User: I have a nanobody and its target, a bacterial Fe2OG dioxygenase domain-containing protein.

Target: MKEIVHYSDNTIVIKKLLEDIVCDSLIRESEAVGFDDAPITTSSGPVMRQDIRNNTRVIIDRADMADQMWRLCRDYMFDEFKGRIAIGLNERFRFYRYDKGEQFDWHHDGYYERDNGERSQFTLMFYLNDDYIGGTTDFGEFSITPEKGDALLFWHHQIHRGSPVISGTKYVIRTDVMYSNRT

Starting nanobody: QVQLQESGGGLVQAGGSLRLSCAVSGSVSNIEIMGWYRQAPGKQREFVASITSEGTTNYRDSVKGRFTISRDNAKNTVYLQMNSLKPEDTAVYYCNAYEDVPTPDGDPIQYWGQGTQVTVSS

Structure prediction before any mutation:
Amino acid sequence: MKEIVHYSDNTIVIKKLLEDIVCDSLIRESEAVGFDDAPITTSSGPVMRQDIRNNTRVIIDRADMADQMWRLCRDYMFDEFKGRIAIGLNERFRFYRYDKGEQFDWHHDGYYERDNGERSQFTLMFYLNDDYIGGTTDFGEFSITPEKGDALLFWHHQIHRGSPVISGTKYVIRTDVMYSNRT
Amino acid sequence: QVQLQESGGGLVQAGGSLRLSCAVSGSVSNIEIMGWYRQAPGKQREFVASITSEGTTNYRDSVKGRFTISRDNAKNTVYLQMNSLKPEDTAVYYCNAYEDVPTPDGDPIQYWGQGTQVTVSS
């Protein structure tokens, strides 16, 4: 079992969940696909708001990676939450890149819902590097400075931000923990 | 159609107080976070304060202790009590709201108000 750091009832860090070579490979894969500007979501569709978010993103759908990462992290999940049972990861991975000065200001995460009623409740972040300055993941009462290979698990409704990177480049992946109350 | 309407801005002397309000109208399912941002001329818009439906608040450090955010869930309305105002608080204040519904990328739908001017004279 990996070391767990508890920040609040619904927020934990799993230390060194990913090996360094896996993190490096994921950075290379994301750069090979290429990062693009990351919009915010509106009722009229995606809109660029660089005053709120000016990092870059690539979305990669990988069912095989979802299965692999689930096997690594399943023992650390909040198994039952709000009447639902944790069942796996969202195959839709959001890779984020933050260069100097880039941020994603205060927000909460939304959720993903499948046609069969399965829905996400927790955000799972993988930190792929730590050779940057700044770029903390801030919650209201605490900030997290993860190390390469760490995973951050938190309830979608937790208000947080990616603070501005002062120097270097920050790479993180977001997926979600999928839940079902009928399994 | 969803609309956000800010009110309560105006001109005030340094040390004074203002109370902003912002009401969400239209058909919305679930407004989870409401908040305030501000933008001074020639500057980027900045976060001021936010509040969840459960009452959890966050503040920009420079306003902590002077500003208080609150909300009335029954009215879908957010308030910003601004005390001990300083000339550097001068800006257009924007309210926003997040509708927490499923989306393809897992982000909530965002709505933004038109803004209200706050001017603090010395």

How does it sit?

Expert: All structures and binding effects here are computed, not measured. Numbering runs sequentially along each chain, without an antibody scheme.

CDR3 makes most of the contacts, lying along the target's loops at Ile40 to Ser43 and His108 to Glu113 and reaching target Arg53, Arg57, Arg92 and Arg174. CDR1 meets target His108, His157 and Ile159, while framework Tyr37 and Phe47 meet target Trp106.

User: Binder Ile33, in CDR1, packs against target His108 and Ile159. What happens to binding in the Ile33Asn variant?

Expert: It is predicted to stay put. Asparagine keeps both contacts, so a hydrophobic side chain seems optional here. Ile33 stays.

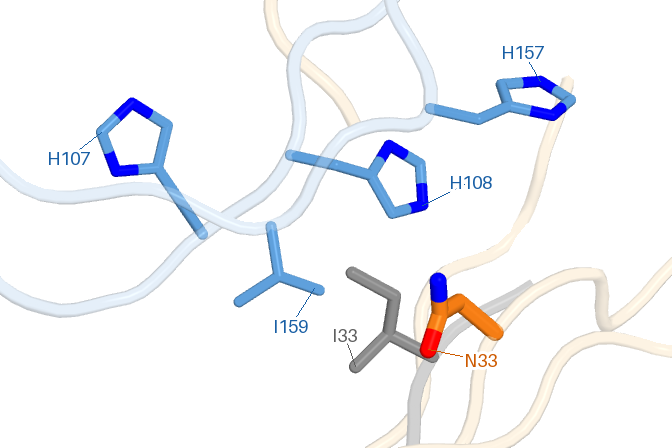
Ile33Asn near target His108 and Ile159, with the old side chain gray, the new one orange and target residues blue. Each close-up shows one of several predicted models, with close polar atoms joined by dashes; a bond that most other predictions lack is treated as absent in the text.

User: In CDR3, the Gly106 backbone hydrogen-bonds to target Gly110 and Arg174. Characterise the effect of Gly106Ser.

Expert: Neutral: predicted binding is unaltered. Serine keeps those bonds, touches target Tyr111 and hydrogen-bonds to target Asp176. Nearby, target Arg92 trades a bond to binder Pro104 for a salt bridge with binder Asp105. The changes may cancel, and glycine stays.

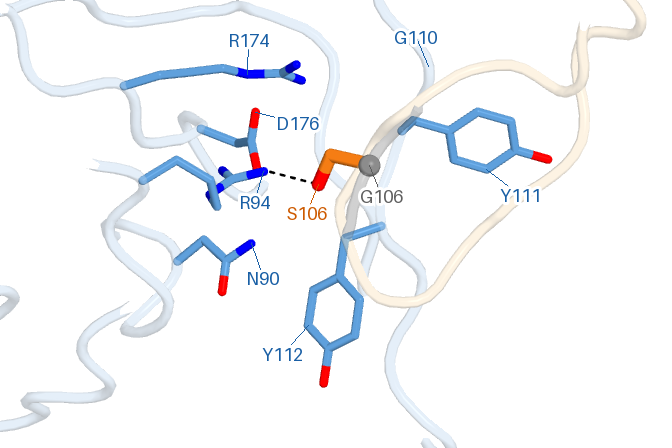
Gly106Ser with target Gly110, Tyr111, Arg174 and Asp176.

User: CDR3's Asp105 hydrogen-bonds to target Thr41 and forms a salt bridge with target Arg57. Up, down or flat for Asp105Val?

Expert: Flat, by prediction. Valine loses both but packs against target Ile59, and its backbone bonds to target Arg94, which perhaps compensates. Asp105 remains.

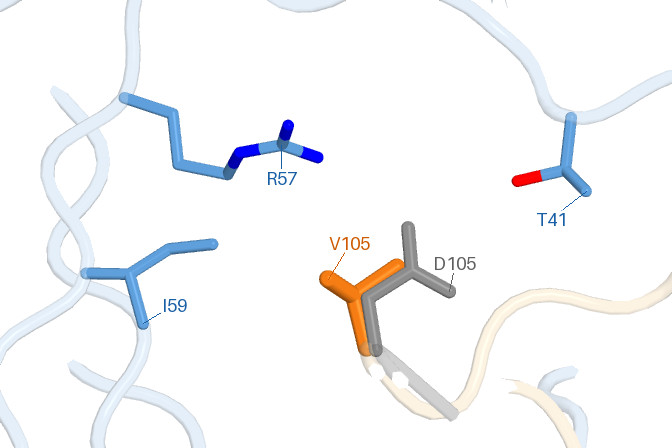
Asp105Val with target Thr41, Arg57 and Ile59.

User: Asp107, also in CDR3, forms salt bridges with target Arg53 and Arg174. Is Asp107Pro deleterious?

Expert: No, it is predicted to be advantageous, and this variant becomes the running best. Proline gives up the salt bridges and nestles against target Ile40, Phe104 and His107. The pose shifts: binder Thr56 reaches target Trp155, and binder Asp61 and Lys64 meet target Gly140 and Glu141, while some other contacts go. A nonpolar ring probably suits this patch and may stiffen the loop, though the new pose could contribute too.

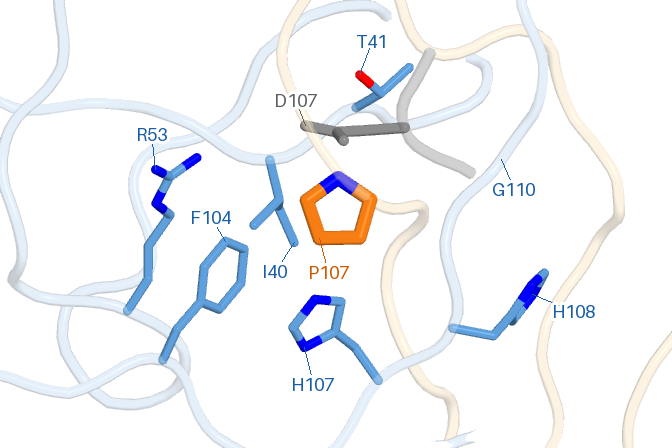
Asp107Pro with target Ile40, Arg53, Phe104 and His107.

User: CDR3's Thr103 now rests against target Thr41 and shares a backbone hydrogen bond with target Tyr111. Would Thr103Val make the binder better?

Expert: Probably not; predicted binding looks unchanged. Valine has nearly the same branched shape and keeps both contacts, suggesting the hydroxyl is dispensable. Threonine stays.

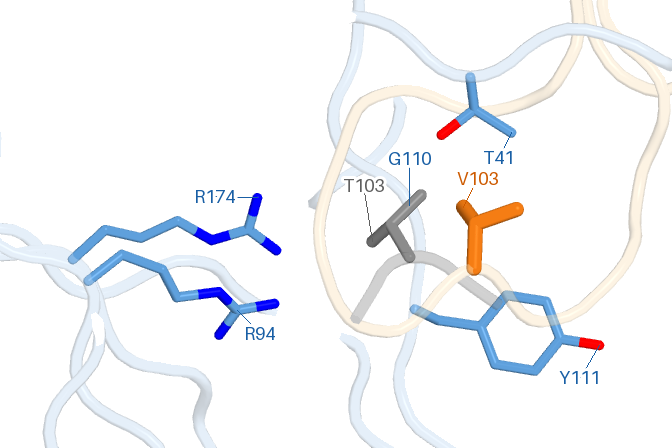
Thr103Val with target Thr41 and Tyr111.

User: Ser50, in CDR2, only grazes target Ile159. I'm planning to introduce Ser50Thr. What happens to binding?

Expert: Predicted binding decreases, so serine stays. Threonine gains no closer contact, and the backbone bond between binder Asp61 and target Gly140 disappears. The added methyl may nudge this face out of position, though the local contacts show no clear cause.

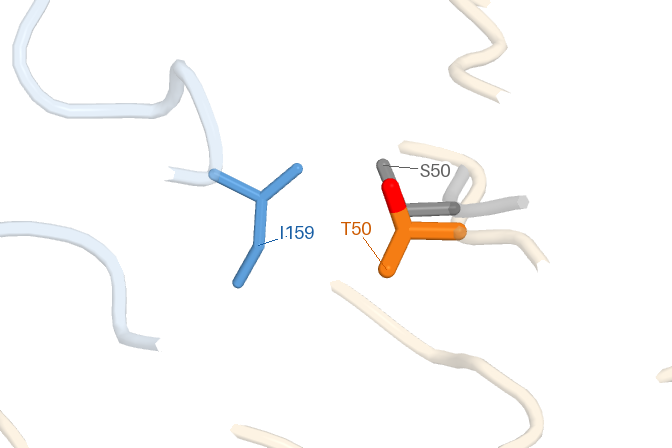
Ser50Thr beside target Ile159.

User: CDR2's Tyr59 brushes target Gly140 and Glu141. What happens with Tyr59Phe?

Expert: Binding likely stays where it is. Phenylalanine makes a backbone hydrogen bond with target Glu141, and the missing hydroxyl apparently matters little. Tyr59 is retained.

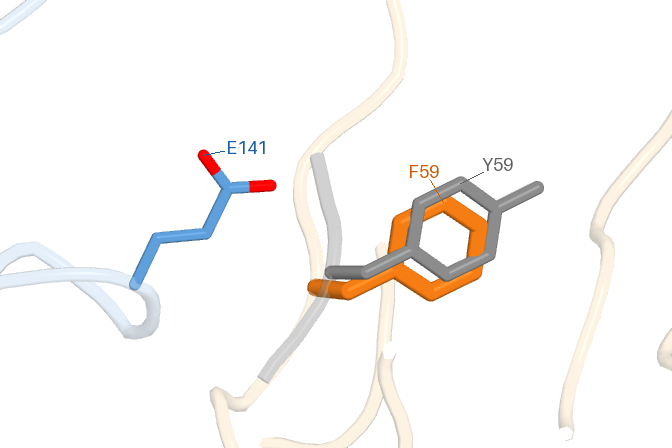
Tyr59Phe beside target Glu141.

User: Its neighbour Asn58 makes only slight contact with target Gly140, Glu141 and Ile159. Characterise the effect of Asn58Gln.

Expert: Favourable: predicted binding improves. Glutamine packs against target Gln158 and Ile159 and hydrogen-bonds to the latter's backbone, while binder Thr52 gains contact with target His157. The extra methylene probably lets the amide span a gap that asparagine cannot. The running best now carries Asp107Pro and Asn58Gln.

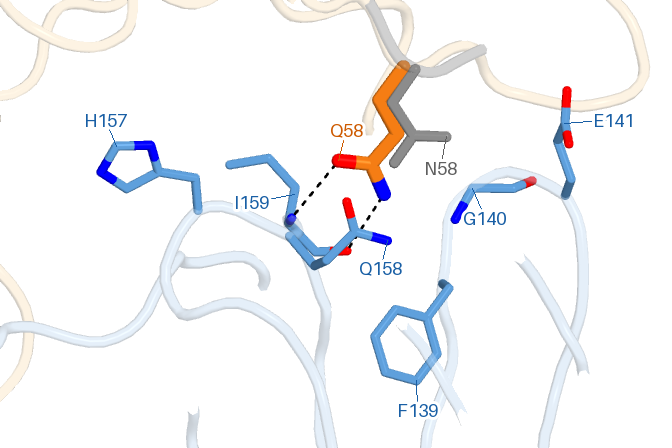
Asn58Gln with target His157, Gln158 and Ile159.

User: CDR3's Ile109 lies against target Thr41 and Thr42. Up, down or flat for Ile109Gln?

Expert: Flat, in the model. Glutamine still touches target Thr42 and makes a backbone bond with Thr41, while binder Pro107 loses its own bond to that residue. This looks like an even exchange, and isoleucine stays.

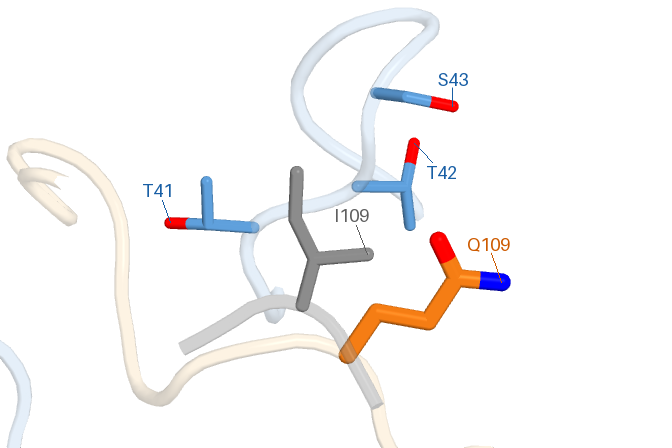
Ile109Gln with target Thr41, Thr42 and Ser43.

User: Thr56, in CDR2, leans on target Trp155. Is Thr56Val deleterious?

Expert: No, it is predicted to be neutral. Valine leans on the same ring, so the contact seems not to need a hydroxyl. The edit is not carried forward.

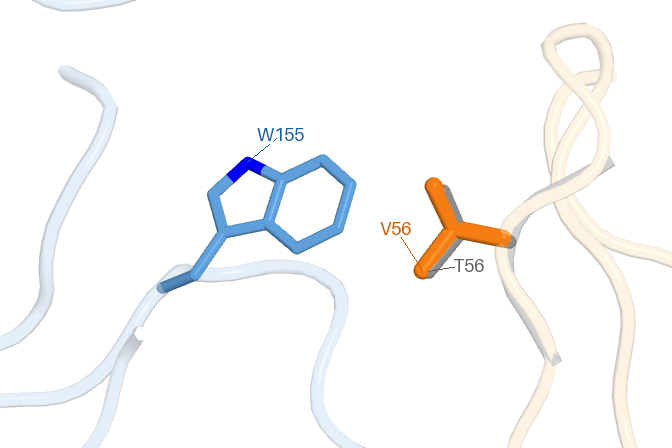
Thr56Val against target Trp155.

User: In the running best, binder Gly106 lightly touches target Thr41, Arg57 and Gly110. Would Gly106His make the binder better?

Expert: Probably not; the prediction looks unchanged. Histidine packs against target Pro39, Ile40, Thr41 and Pro46. As with serine, there seems to be room for a side chain but no net reward, so glycine remains.

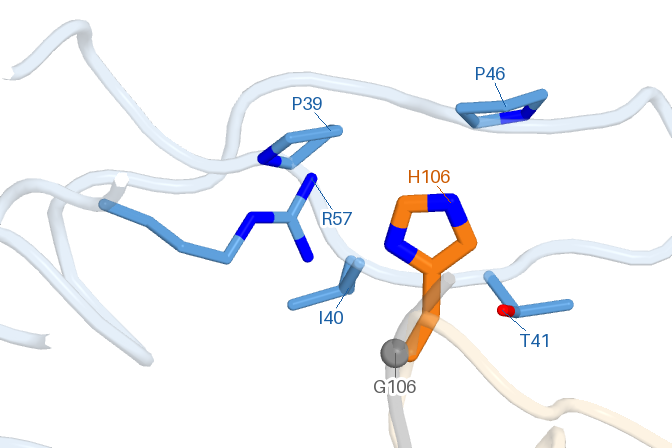
Gly106His with target Pro39, Ile40, Thr41 and Pro46.

User: CDR1's Glu32 packs against target His157. If I introduce Glu32Asp, what happens?

Expert: Binding is expected to stay put. The shorter aspartate hardly reaches that histidine, and contacts elsewhere are both gained and lost. This packing probably contributes little, and Glu32 stays.

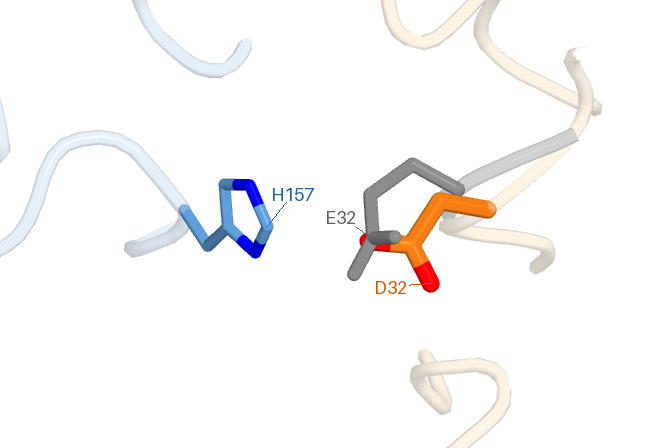
Glu32Asp beside target His157.

User: CDR3's Pro104 touches target Tyr112, and its backbone hydrogen-bonds to target Arg94. What happens to binding in the Pro104Asp variant?

Expert: It likely goes up, and the edit joins the running best. Aspartate keeps the backbone bond and forms a salt bridge with target Arg92, which binder Asp105 relinquishes. Elsewhere, binder Ser50 settles against target Ile159 and binder Gln58 bonds to the backbone of target His157. An extra negative charge plausibly suits these arginine-rich strands, though the distant adjustments may also help.

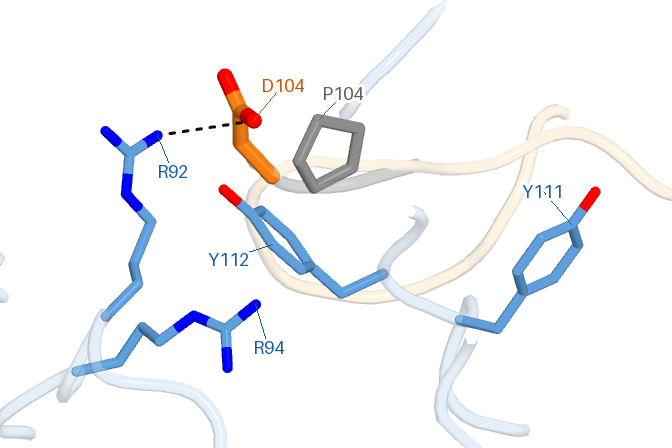
Pro104Asp with target Arg92, Arg94 and Tyr112.

User: Binder Thr56 still rests on target Trp155. Characterise the effect of Thr56Glu.

Expert: Neutral: computed binding is about the same. Glutamate keeps the ring contact and adds a salt bridge with target Lys82, which may only repay the cost of shedding water and fixing a flexible side chain. Threonine stays.

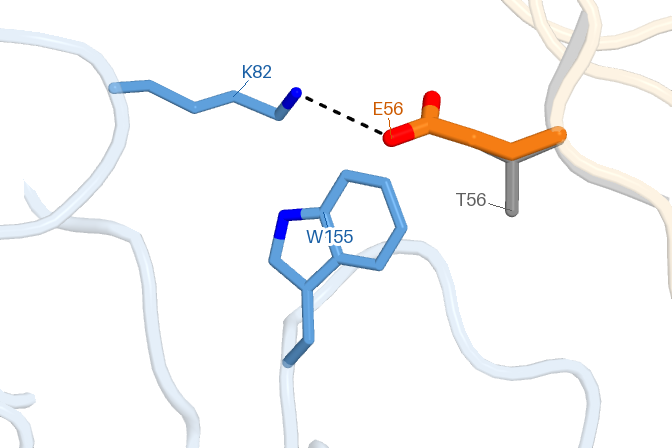
Thr56Glu with target Lys82 and Trp155.

User: CDR3's Tyr98 packs against target His108. Up, down or flat for Tyr98Phe?

Expert: Down, by prediction, so tyrosine stays. Phenylalanine keeps that contact, but among other shifts, binder Ser50 leaves target Ile159, binder Gln58 loses its bond to target His157, and binder Pro102 leaves target Glu113. The hydroxyl may help seat the binder, though no direct bond to the target explains this.

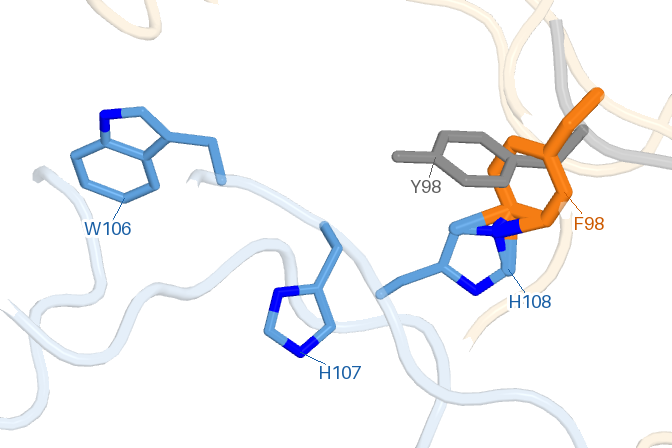
Tyr98Phe with target Trp106, His107 and His108.

User: Pro108, in CDR3, sits against target His108 and Gly110. Is Pro108Leu deleterious?

Expert: Yes, it is predicted to be, and proline is kept. Leucine touches target Gly110 and Tyr111 and makes a backbone bond with target His108, yet binder Ser50 again parts from target Ile159. Proline's rigidity may be worth more than the added contacts.

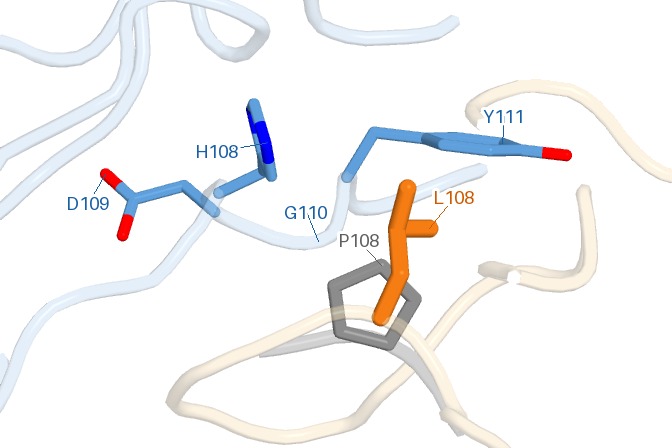
Pro108Leu with target His108, Gly110 and Tyr111.

User: Binder Thr103 still packs against target Thr41, with its backbone bonded to target Tyr111. Would Thr103Asn make the binder better?

Expert: Probably not; predicted binding looks worse. Asparagine keeps both contacts and adds a hydrogen bond to target Thr41, but the same contacts slip as with Tyr98Phe. Since valine was tolerated earlier, branching next to the backbone may help shape the loop. Threonine stays.

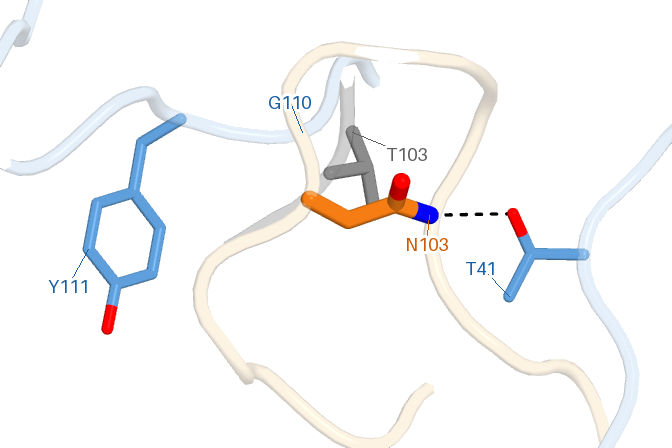
Thr103Asn with target Thr41, Gly110 and Tyr111.

User: Which design comes out best overall?

Expert: The one carrying Asn58Gln, Pro104Asp and Asp107Pro. It is predicted to bind far better than the start, with a confidently modelled interface.

Its sequence: QVQLQESGGGLVQAGGSLRLSCAVSGSVSNIEIMGWYRQAPGKQREFVASITSEGTTQYRDSVKGRFTISRDNAKNTVYLQMNSLKPEDTAVYYCNAYEDVPTDDGPPIQYWGQGTQVTVSS

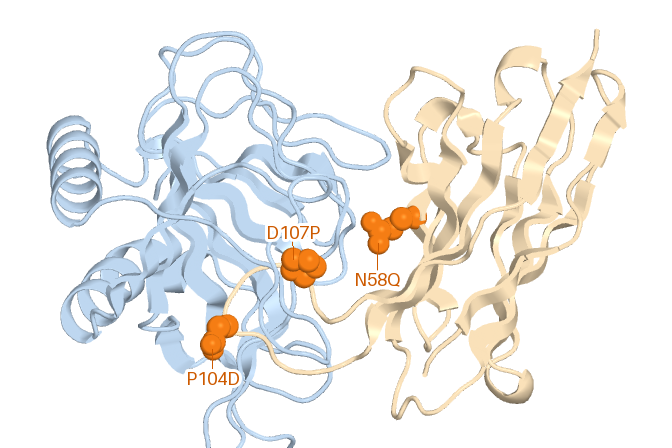
The whole final complex, with the target pale blue, the binder pale orange and side chains that differ from the start as orange spheres.

User: What does this target want from a binder?

Expert: The predictions favor a CDR3 that combines negative charge with a firm shape. Binder Asp104 pairs with target Arg92. Binder Asp105 ends up paired with target Arg53 and Arg57, although valine was tolerated there in the starting pose. Proline at binder 107 suits the target's Ile40, Phe104 and His107 patch, and proline at 108 and tyrosine at 98 are favored against target His108. Binder 103 appears to prefer a small branched side chain, with its backbone bonded to target Tyr111.

In CDR2, they favor glutamine at 58, long enough to reach the target backbone at His157 and Ile159, and a small serine at 50. Binder positions 32, 33, 56, 59, 106 and 109 accept the substitutions tried without predicted gain.

The predictions argue against adding bulk at binder 50, removing the hydroxyl at 98, putting asparagine at 103 or replacing proline with leucine at 108. They also caution against valuing a new hydrogen bond or salt bridge in isolation, since several variants gain one with no improvement in predicted binding.